Q: How can a binder cover exposed methionine and tyrosine side chains while accommodating the charged residues around them? That is the problem at this helical site on a Macrococcus protein containing an RNA polymerase sigma-70 region 4 domain.

The target: MIFFNINLDVGTDLLENNVDDLIAFHEIKERAYNLCSDKENYIIMLRAHGMSYSQIGKKIGYSHERIRQLYENALNKICG

The starting minibinder, 82 residues long: DEAERLYRAALERGQRLVDEYRRSGVAALRSMPRGFGDLLDMIYAITAILAGTDDPELRRELEKVLDDAIEIAEEAVLAEPQ

Predicted starting complex, target first:
Amino acid sequence: MIFFNINLDVGTDLLENNVDDLIAFHEIKERAYNLCSDKENYIIMLRAHGMSYSQIGKKIGYSHERIRQLYENALNKICG
Amino acid sequence: DEAERLYRAALERGQRLVDEYRRSGVAALRSMPRGFGDLLDMIYAITAILAGTDDPELRRELEKVLDDAIEIAEEAVLAEPQ
């Protein structure tokens, strides 16, 4: 799999330049797929593409605050 | 060159996956070995290729597959209360 220039948490696009970062990104994705729901992973993916909580909420029918809660809970599961 | 060949192969794989999901519907995402995770992997891979190529025809084709894949993912999320 080709490594992404995607911000995993907004604002950075530097992961393309490091093999260790490519391995870590793959491992982070696998944790997310195993620990988080499809909805949570969809939100993570859209955040990685630079989408705001408001924009995501408009796509799937939630308030920006609800999207933020879902995203933060998902990140806590991946990191914890 | 080798990168171009790999990018074209990824494009063709992405096109086939999108066609498969559209033919089979969102239920296929749950019952197939490839699942929602494979769809996300394809989205992330295409995004990385877009960051690495300036070929306008390849970019147009990749952007179409990316848009289609994100739309399928959205349909799956909306159809499946989680």
């Amino acid at each position: 799999m080709i490594f992404f220039n995607i911000n995993l948490d907004v604002g950075t696009d530097l992961l393309e330049n490091n093999v260790d970062d490519l391995i870590a990104f793959h491992e982070i994705k696998e944790r997310a797929y195993n620990l988080c729901s499809d909805k949570e992973n969809y939100i993570i993916m859209l955040r990685a593409h630079g989408m705001s909580y408001s924009q995501i909420g408009k796509k799937i029918g939630y308030s920006h605050e609800r999207i933020r809660q879902l995203y933060e809970n998902a990140l806590n599961k991946i990191c914890g | 060159d080798e990168a171009e060949r790999l990018y074209r192969a990824a494009l063709e794989r992405g096109q086939r996956l999108v066609d498969e999901y559209r033919r089979s519907g969102v239920a296929a995402l749950r019952s197939m070995p490839r699942g929602f995770g494979d769809l996300l992997d394809m989205i992330y891979a295409i995004t990385a290729i877009l960051a690495g190529t300036d070929d306008p025809e390849l970019r147009r084709e990749l952007e179409k597959v990316l848009d289609d894949a994100i739309e399928i993912a959205e349909e799956a999320v909306l159809a499946e209360p989680q």

A: The binder's helix 3 sets L40, I43 and Y44 against target M45, while helix 4 meets target Y42. Binder D41 and E74 form salt bridges with target K29 and K59, respectively. All structures and binding effects here are predicted rather than measured.

Q: What comes of changing the binder's F to H at position 36 and V to E at position 77?

A: This mutant is predicted to bind far worse than the incumbent, the best design so far. Originally F36 touches target D38, and V77 touches target K39 and Y42. The mutant cannot be placed reliably, perhaps because both nonpolar side chains turn polar.

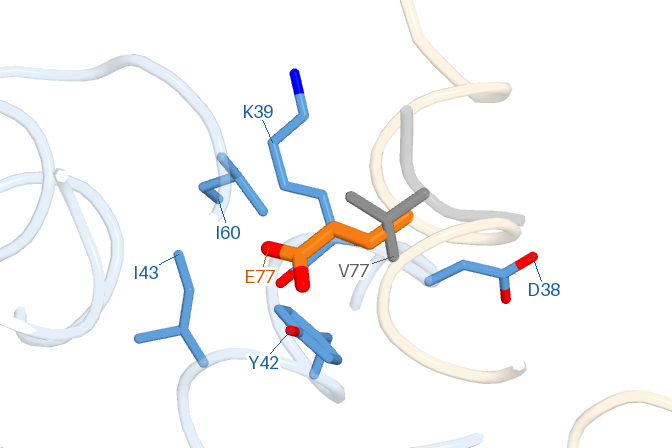
V to E at position 77, overlaid on the earlier pose, with the old side chain gray, the new orange, and target residues including K39 and Y42 blue. Dashes in these pictures mark polar contacts in a single prediction; the description keeps to bonds found in a majority of the models.

Q: What about F to Y at position 36, A to I at 45 and A to V at 73?

A: It is far inferior by the score, with no dependable pose. Binder A45 has no steady partner, while F36 and A73 lie against target D38 and Y42. Every replacement adds bulk, so crowding is possible.

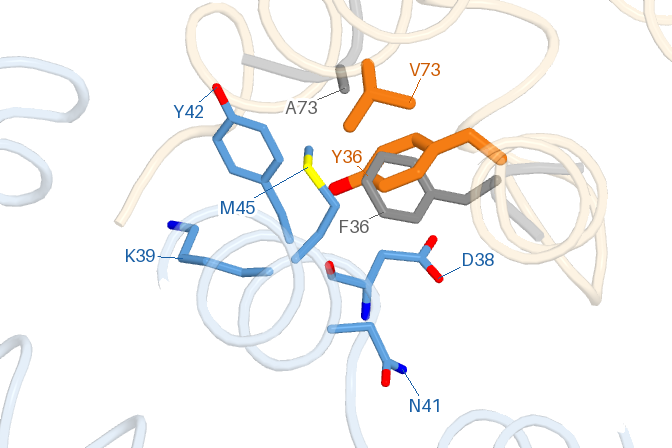
F to Y at position 36 and A to V at 73, with target D38 and Y42.

Q: And A to V at position 73 with V to I at 77?

A: Predicted binding is much worse. Both positions keep their partners and I77 adds target D38, but the binder shifts and its I70 leaves target M45. Helix 4 may have little room beside target Y42.

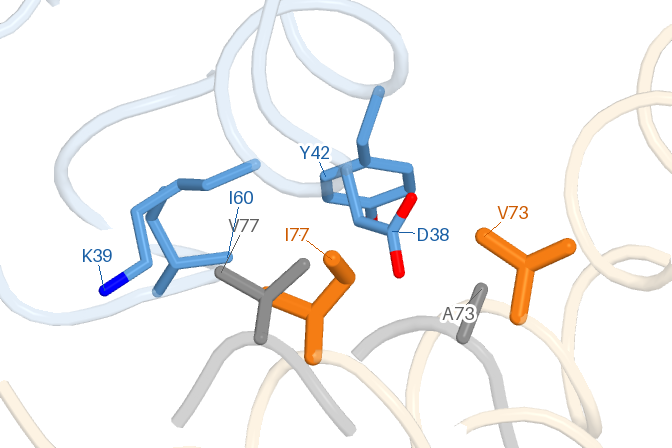
A to V at position 73 and V to I at 77, with target D38, K39 and Y42.

Q: How do L to K at position 40, T to I at 47 and Q to L at 82 fare?

A: Far worse by the score, and the placement is uncertain. Lysine brings charge where L40 nestles among target Y33, N41 and M45, and isoleucine lacks the hydroxyl for T47's hydrogen bond to target H49. The binder's terminal Q82 only grazes the target.

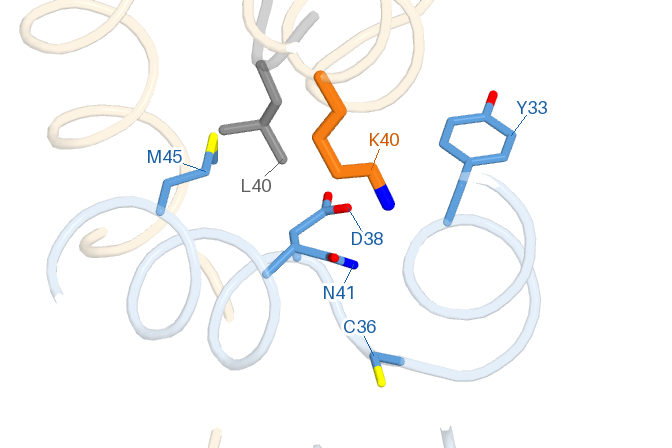
L to K at position 40, with target Y33, N41 and M45.

Q: What of F to M at position 36 with D to I at 41?

A: The mutant is predicted to bind far worse and has no clear pose. Methionine could plausibly still touch target D38, but isoleucine cannot reproduce D41's salt bridge to target K29 or its hydrogen bond to target Y33.

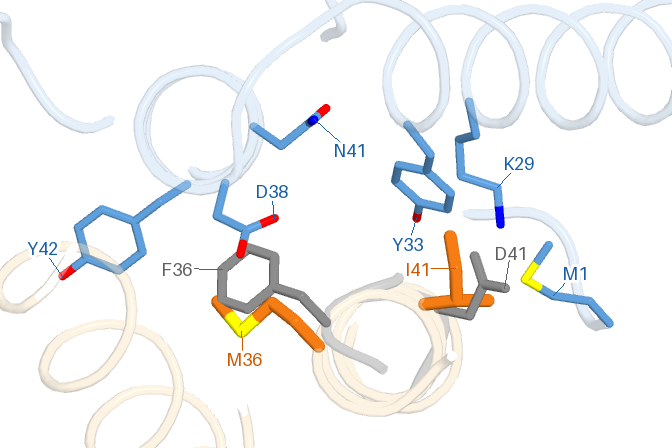
F to M at position 36 and D to I at 41, overlaid on the earlier pose, with target K29, Y33 and D38.

Q: Suppose the replacements are D to E at position 41 and Y to F at 44?

A: The result is far inferior by the score. The longer E41 keeps the bridge to target K29 but loses the hydrogen bond to target Y33. F44 retains target M45 and H49, trading target I6 and K29 for A48. The binder moves, and a new hydrogen bond from its Q82 to target Y62 apparently does not compensate.

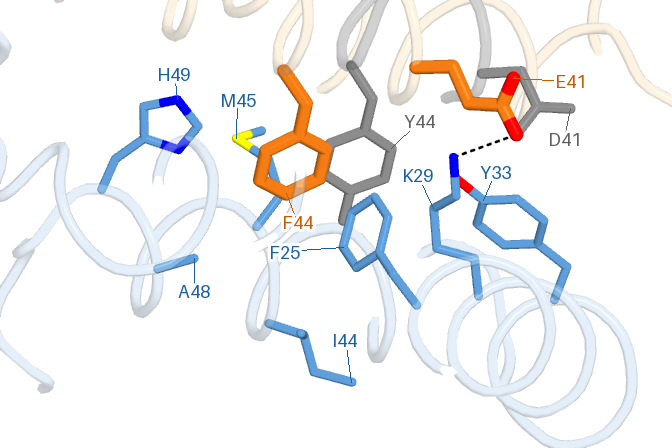
D to E at position 41 and Y to F at 44, with target K29, Y33, M45 and H49.

Q: And F to D at position 36 with D to N at 41?

A: Binding is expected to be far worse. No trustworthy pose emerges, but D36 might repel target D38, and neutral N41 cannot form a salt bridge with target K29.

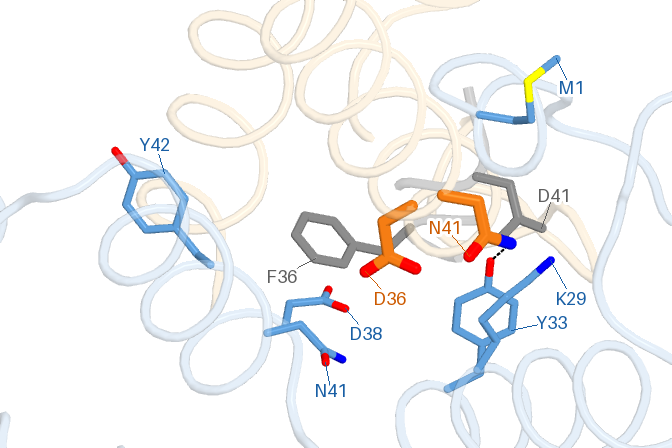
F to D at position 36 and D to N at 41, with target K29, Y33 and D38.

Q: What follows from I to V at position 43, T to Q at 47 and V to Q at 77?

A: This mutant is greatly inferior by the score, its position unresolved. Valine offers target M45 less surface, and the long polar glutamines may fit poorly where compact side chains meet target H49 and Y42.

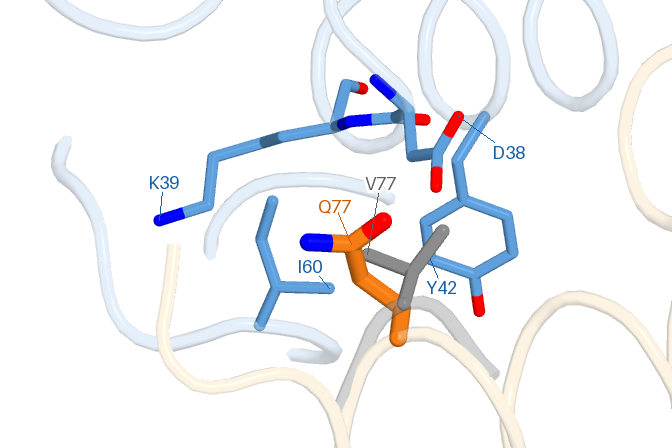
V to Q at position 77, with target K39 and Y42.

Q: How about A to Y at position 45 and I to F at 70?

A: Predicted binding is about the same, so the incumbent stays. In a shifted pose, Y45 reaches target L22, F70 extends from target M45 to L46 and H49, and binder F36 gains target Y42. More contact brings no evident benefit.

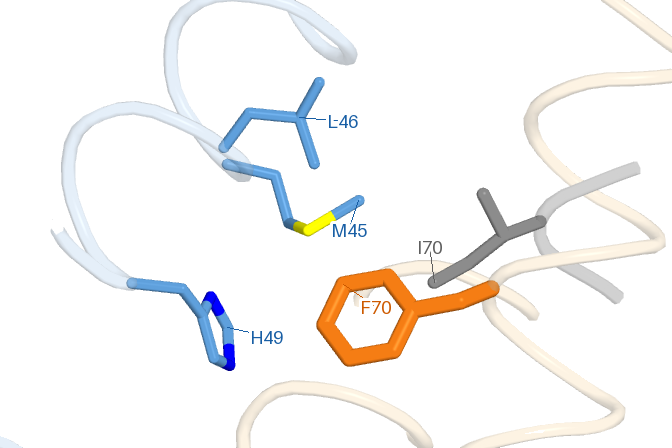
I to F at position 70, with target M45, L46 and H49.

Q: What about A to S at position 48 and G to R at 52?

A: The mutant is predicted to bind better and becomes the incumbent, carrying both helix 3 replacements forward. Position 48 goes from brushing target I2 to brushing target T12 and L15, and 52 has no steady partner before or after. The pose shifts: binder F36 gains target Y42, binder E74 gains target I60, and binder I70 loses target M45. The replaced residues' own contacts do not explain the gain.

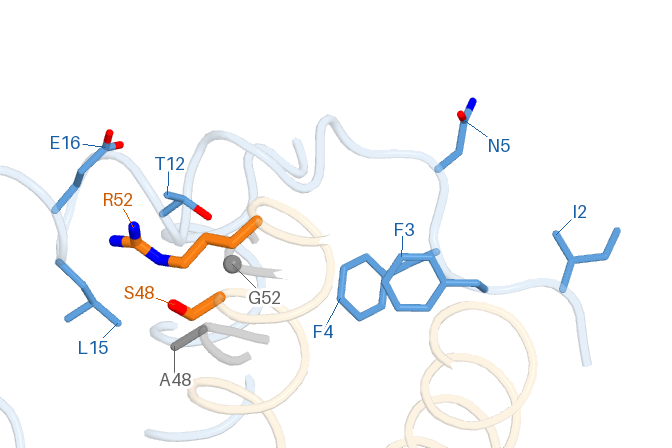
A to S at position 48 and G to R at 52, with target I2, T12 and L15.

Q: And F to W at position 36, L to Y at 50 and A to H at 73?

A: That is far inferior to the new incumbent by the score, with no reliable placement. Larger rings may crowd the spots where F36 meets target D38 and Y42, L50 meets target L8, and A73 meets target Y42.

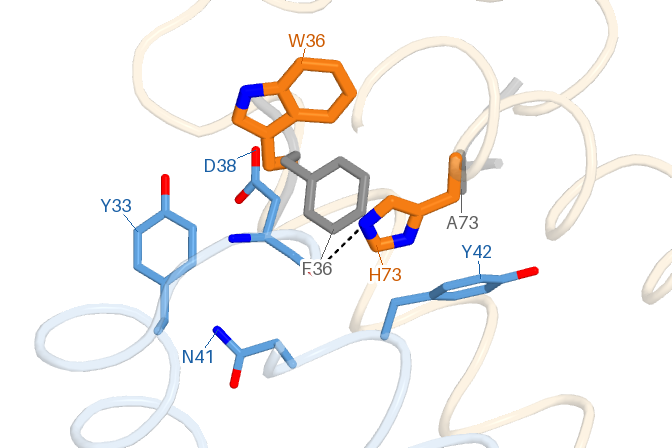
F to W at position 36 and A to H at 73, with target D38 and Y42.

Q: What happens with R to S at position 34, L to K at 40 and D to K at 41?

A: It is predicted to bind much worse, in no definite orientation. The binder's loop residue R34 only skims target E30. The lysines seem likelier causes, one charging a nonpolar contact and the other turning attraction to target K29 into repulsion.

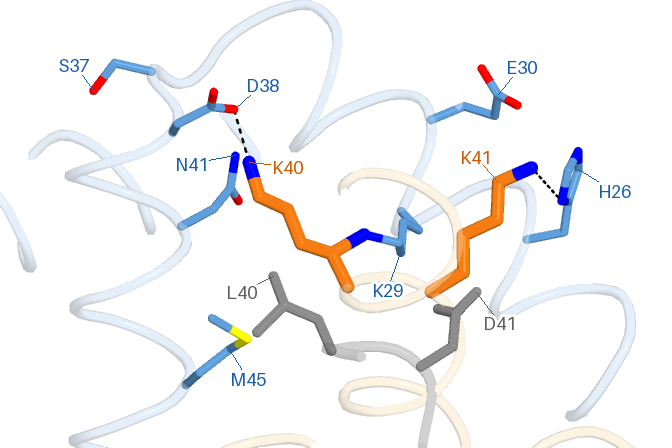
L to K at position 40 and D to K at 41, with target K29, E30 and M45.

Q: How do F to H at position 36, L to H at 40 and E to D at 74 compare?

A: They leave the design far inferior by the score and its pose in doubt. The histidines make two packing positions more polar. Shorter D74 may miss E74's salt bridge to target K59 and hydrogen bond to target Y42.

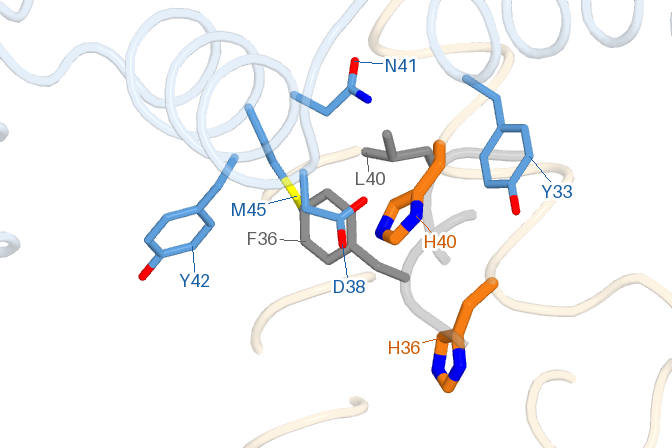
F to H at position 36 and L to H at 40, with target Y33, D38 and M45.

Q: And F to S at position 36, E to Y at 71 and E to Q at 80?

A: Modelled binding is far worse, with no settled arrangement. Binder E71 scarcely reaches target M1, and Q80 removes a like charge near target D38. Any relief may be outweighed by losing the ring that covers target D38 and Y42.

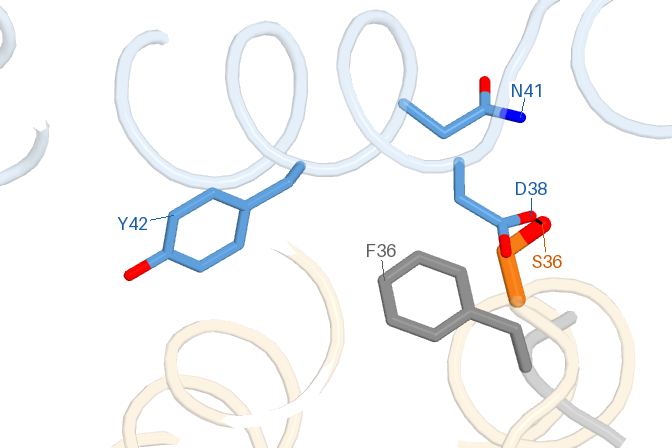
F to S at position 36, with target D38, N41 and Y42.

Q: What of D to V at position 41, L to D at 66 and E to M at 71?

A: By the score it is far inferior, and its contacts cannot be assigned. Valine cannot make D41's polar bonds to target K29 and Y33. Binder L66 has no steady target partner, but aspartate there might destabilize helix 4.

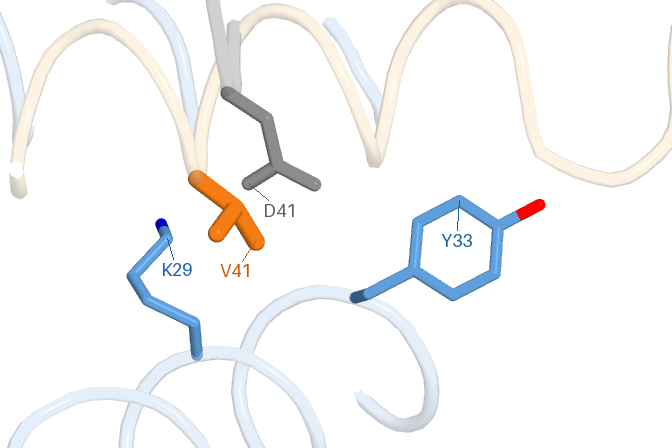
D to V at position 41, with target K29 and Y33.

Q: How about F to M at position 36, G to A at 37 and L to M at 78?

A: This mutant is superior by the score and becomes the incumbent. A37 rests on target Y33, which glycine hardly reaches, and may also steady helix 3. M36 keeps target D38 but gives up target Y42, while M78 preserves the contact with target I60. No single replacement can take the credit, though tolerance of M36 here suggests that isoleucine at 41 drives their earlier joint loss.

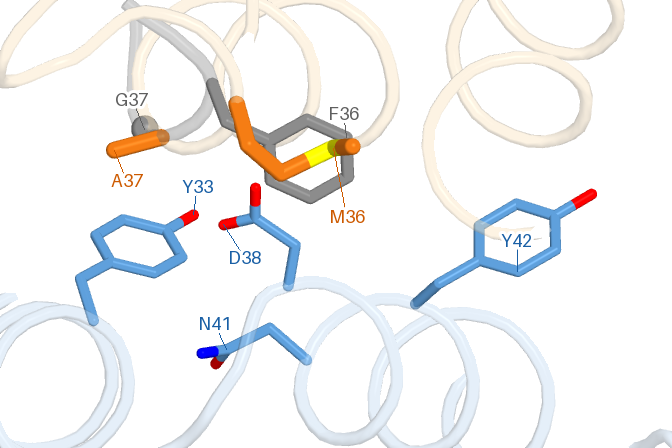
F to M at position 36 and G to A at 37, with target Y33, D38 and Y42.

Q: Which design is best overall?

A: This incumbent, which carries M36, A37, S48, R52 and M78. It is predicted to bind better than the start, with a confidently modelled interface.

Its sequence: DEAERLYRAALERGQRLVDEYRRSGVAALRSMPRGMADLLDMIYAITSILARTDDPELRRELEKVLDDAIEIAEEAVMAEPQ

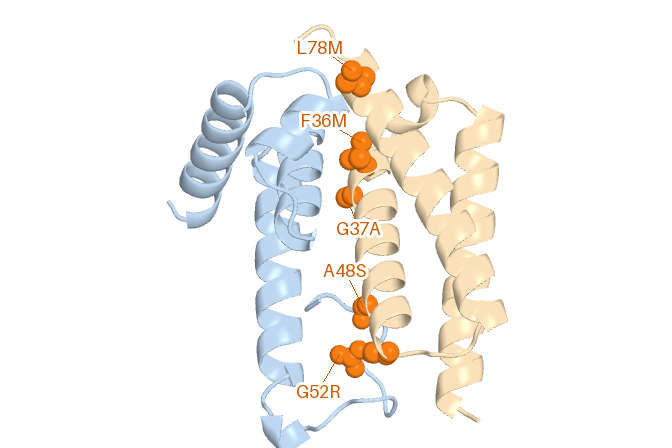
The whole final complex, target pale blue and binder pale orange, with side chains that differ from the start as orange spheres.

Q: What does this target want from a binder?

A: The predictions favor a hydrophobic center, with binder L40, I43 and Y44 around target M45, and binder T47 hydrogen bonding to target H49. They favor an acid on each flank: aspartate at 41 for target K29 and Y33, and glutamate at 74 for target K59 and Y42. Small nonpolar side chains suit the target's tyrosines, with alanine at 37 against Y33, and alanine at 73 and valine at 77 against Y42. Methionine fits at binder positions 36 and 78, and the S48 and R52 pair is favored for unclear reasons.

Because the replacements come in groups, each preference is an inference. On that basis, the predictions disfavor charged or polar side chains at 40 and 77, small polar ones at 36, extra bulk at 73, and giving up aspartate at 41.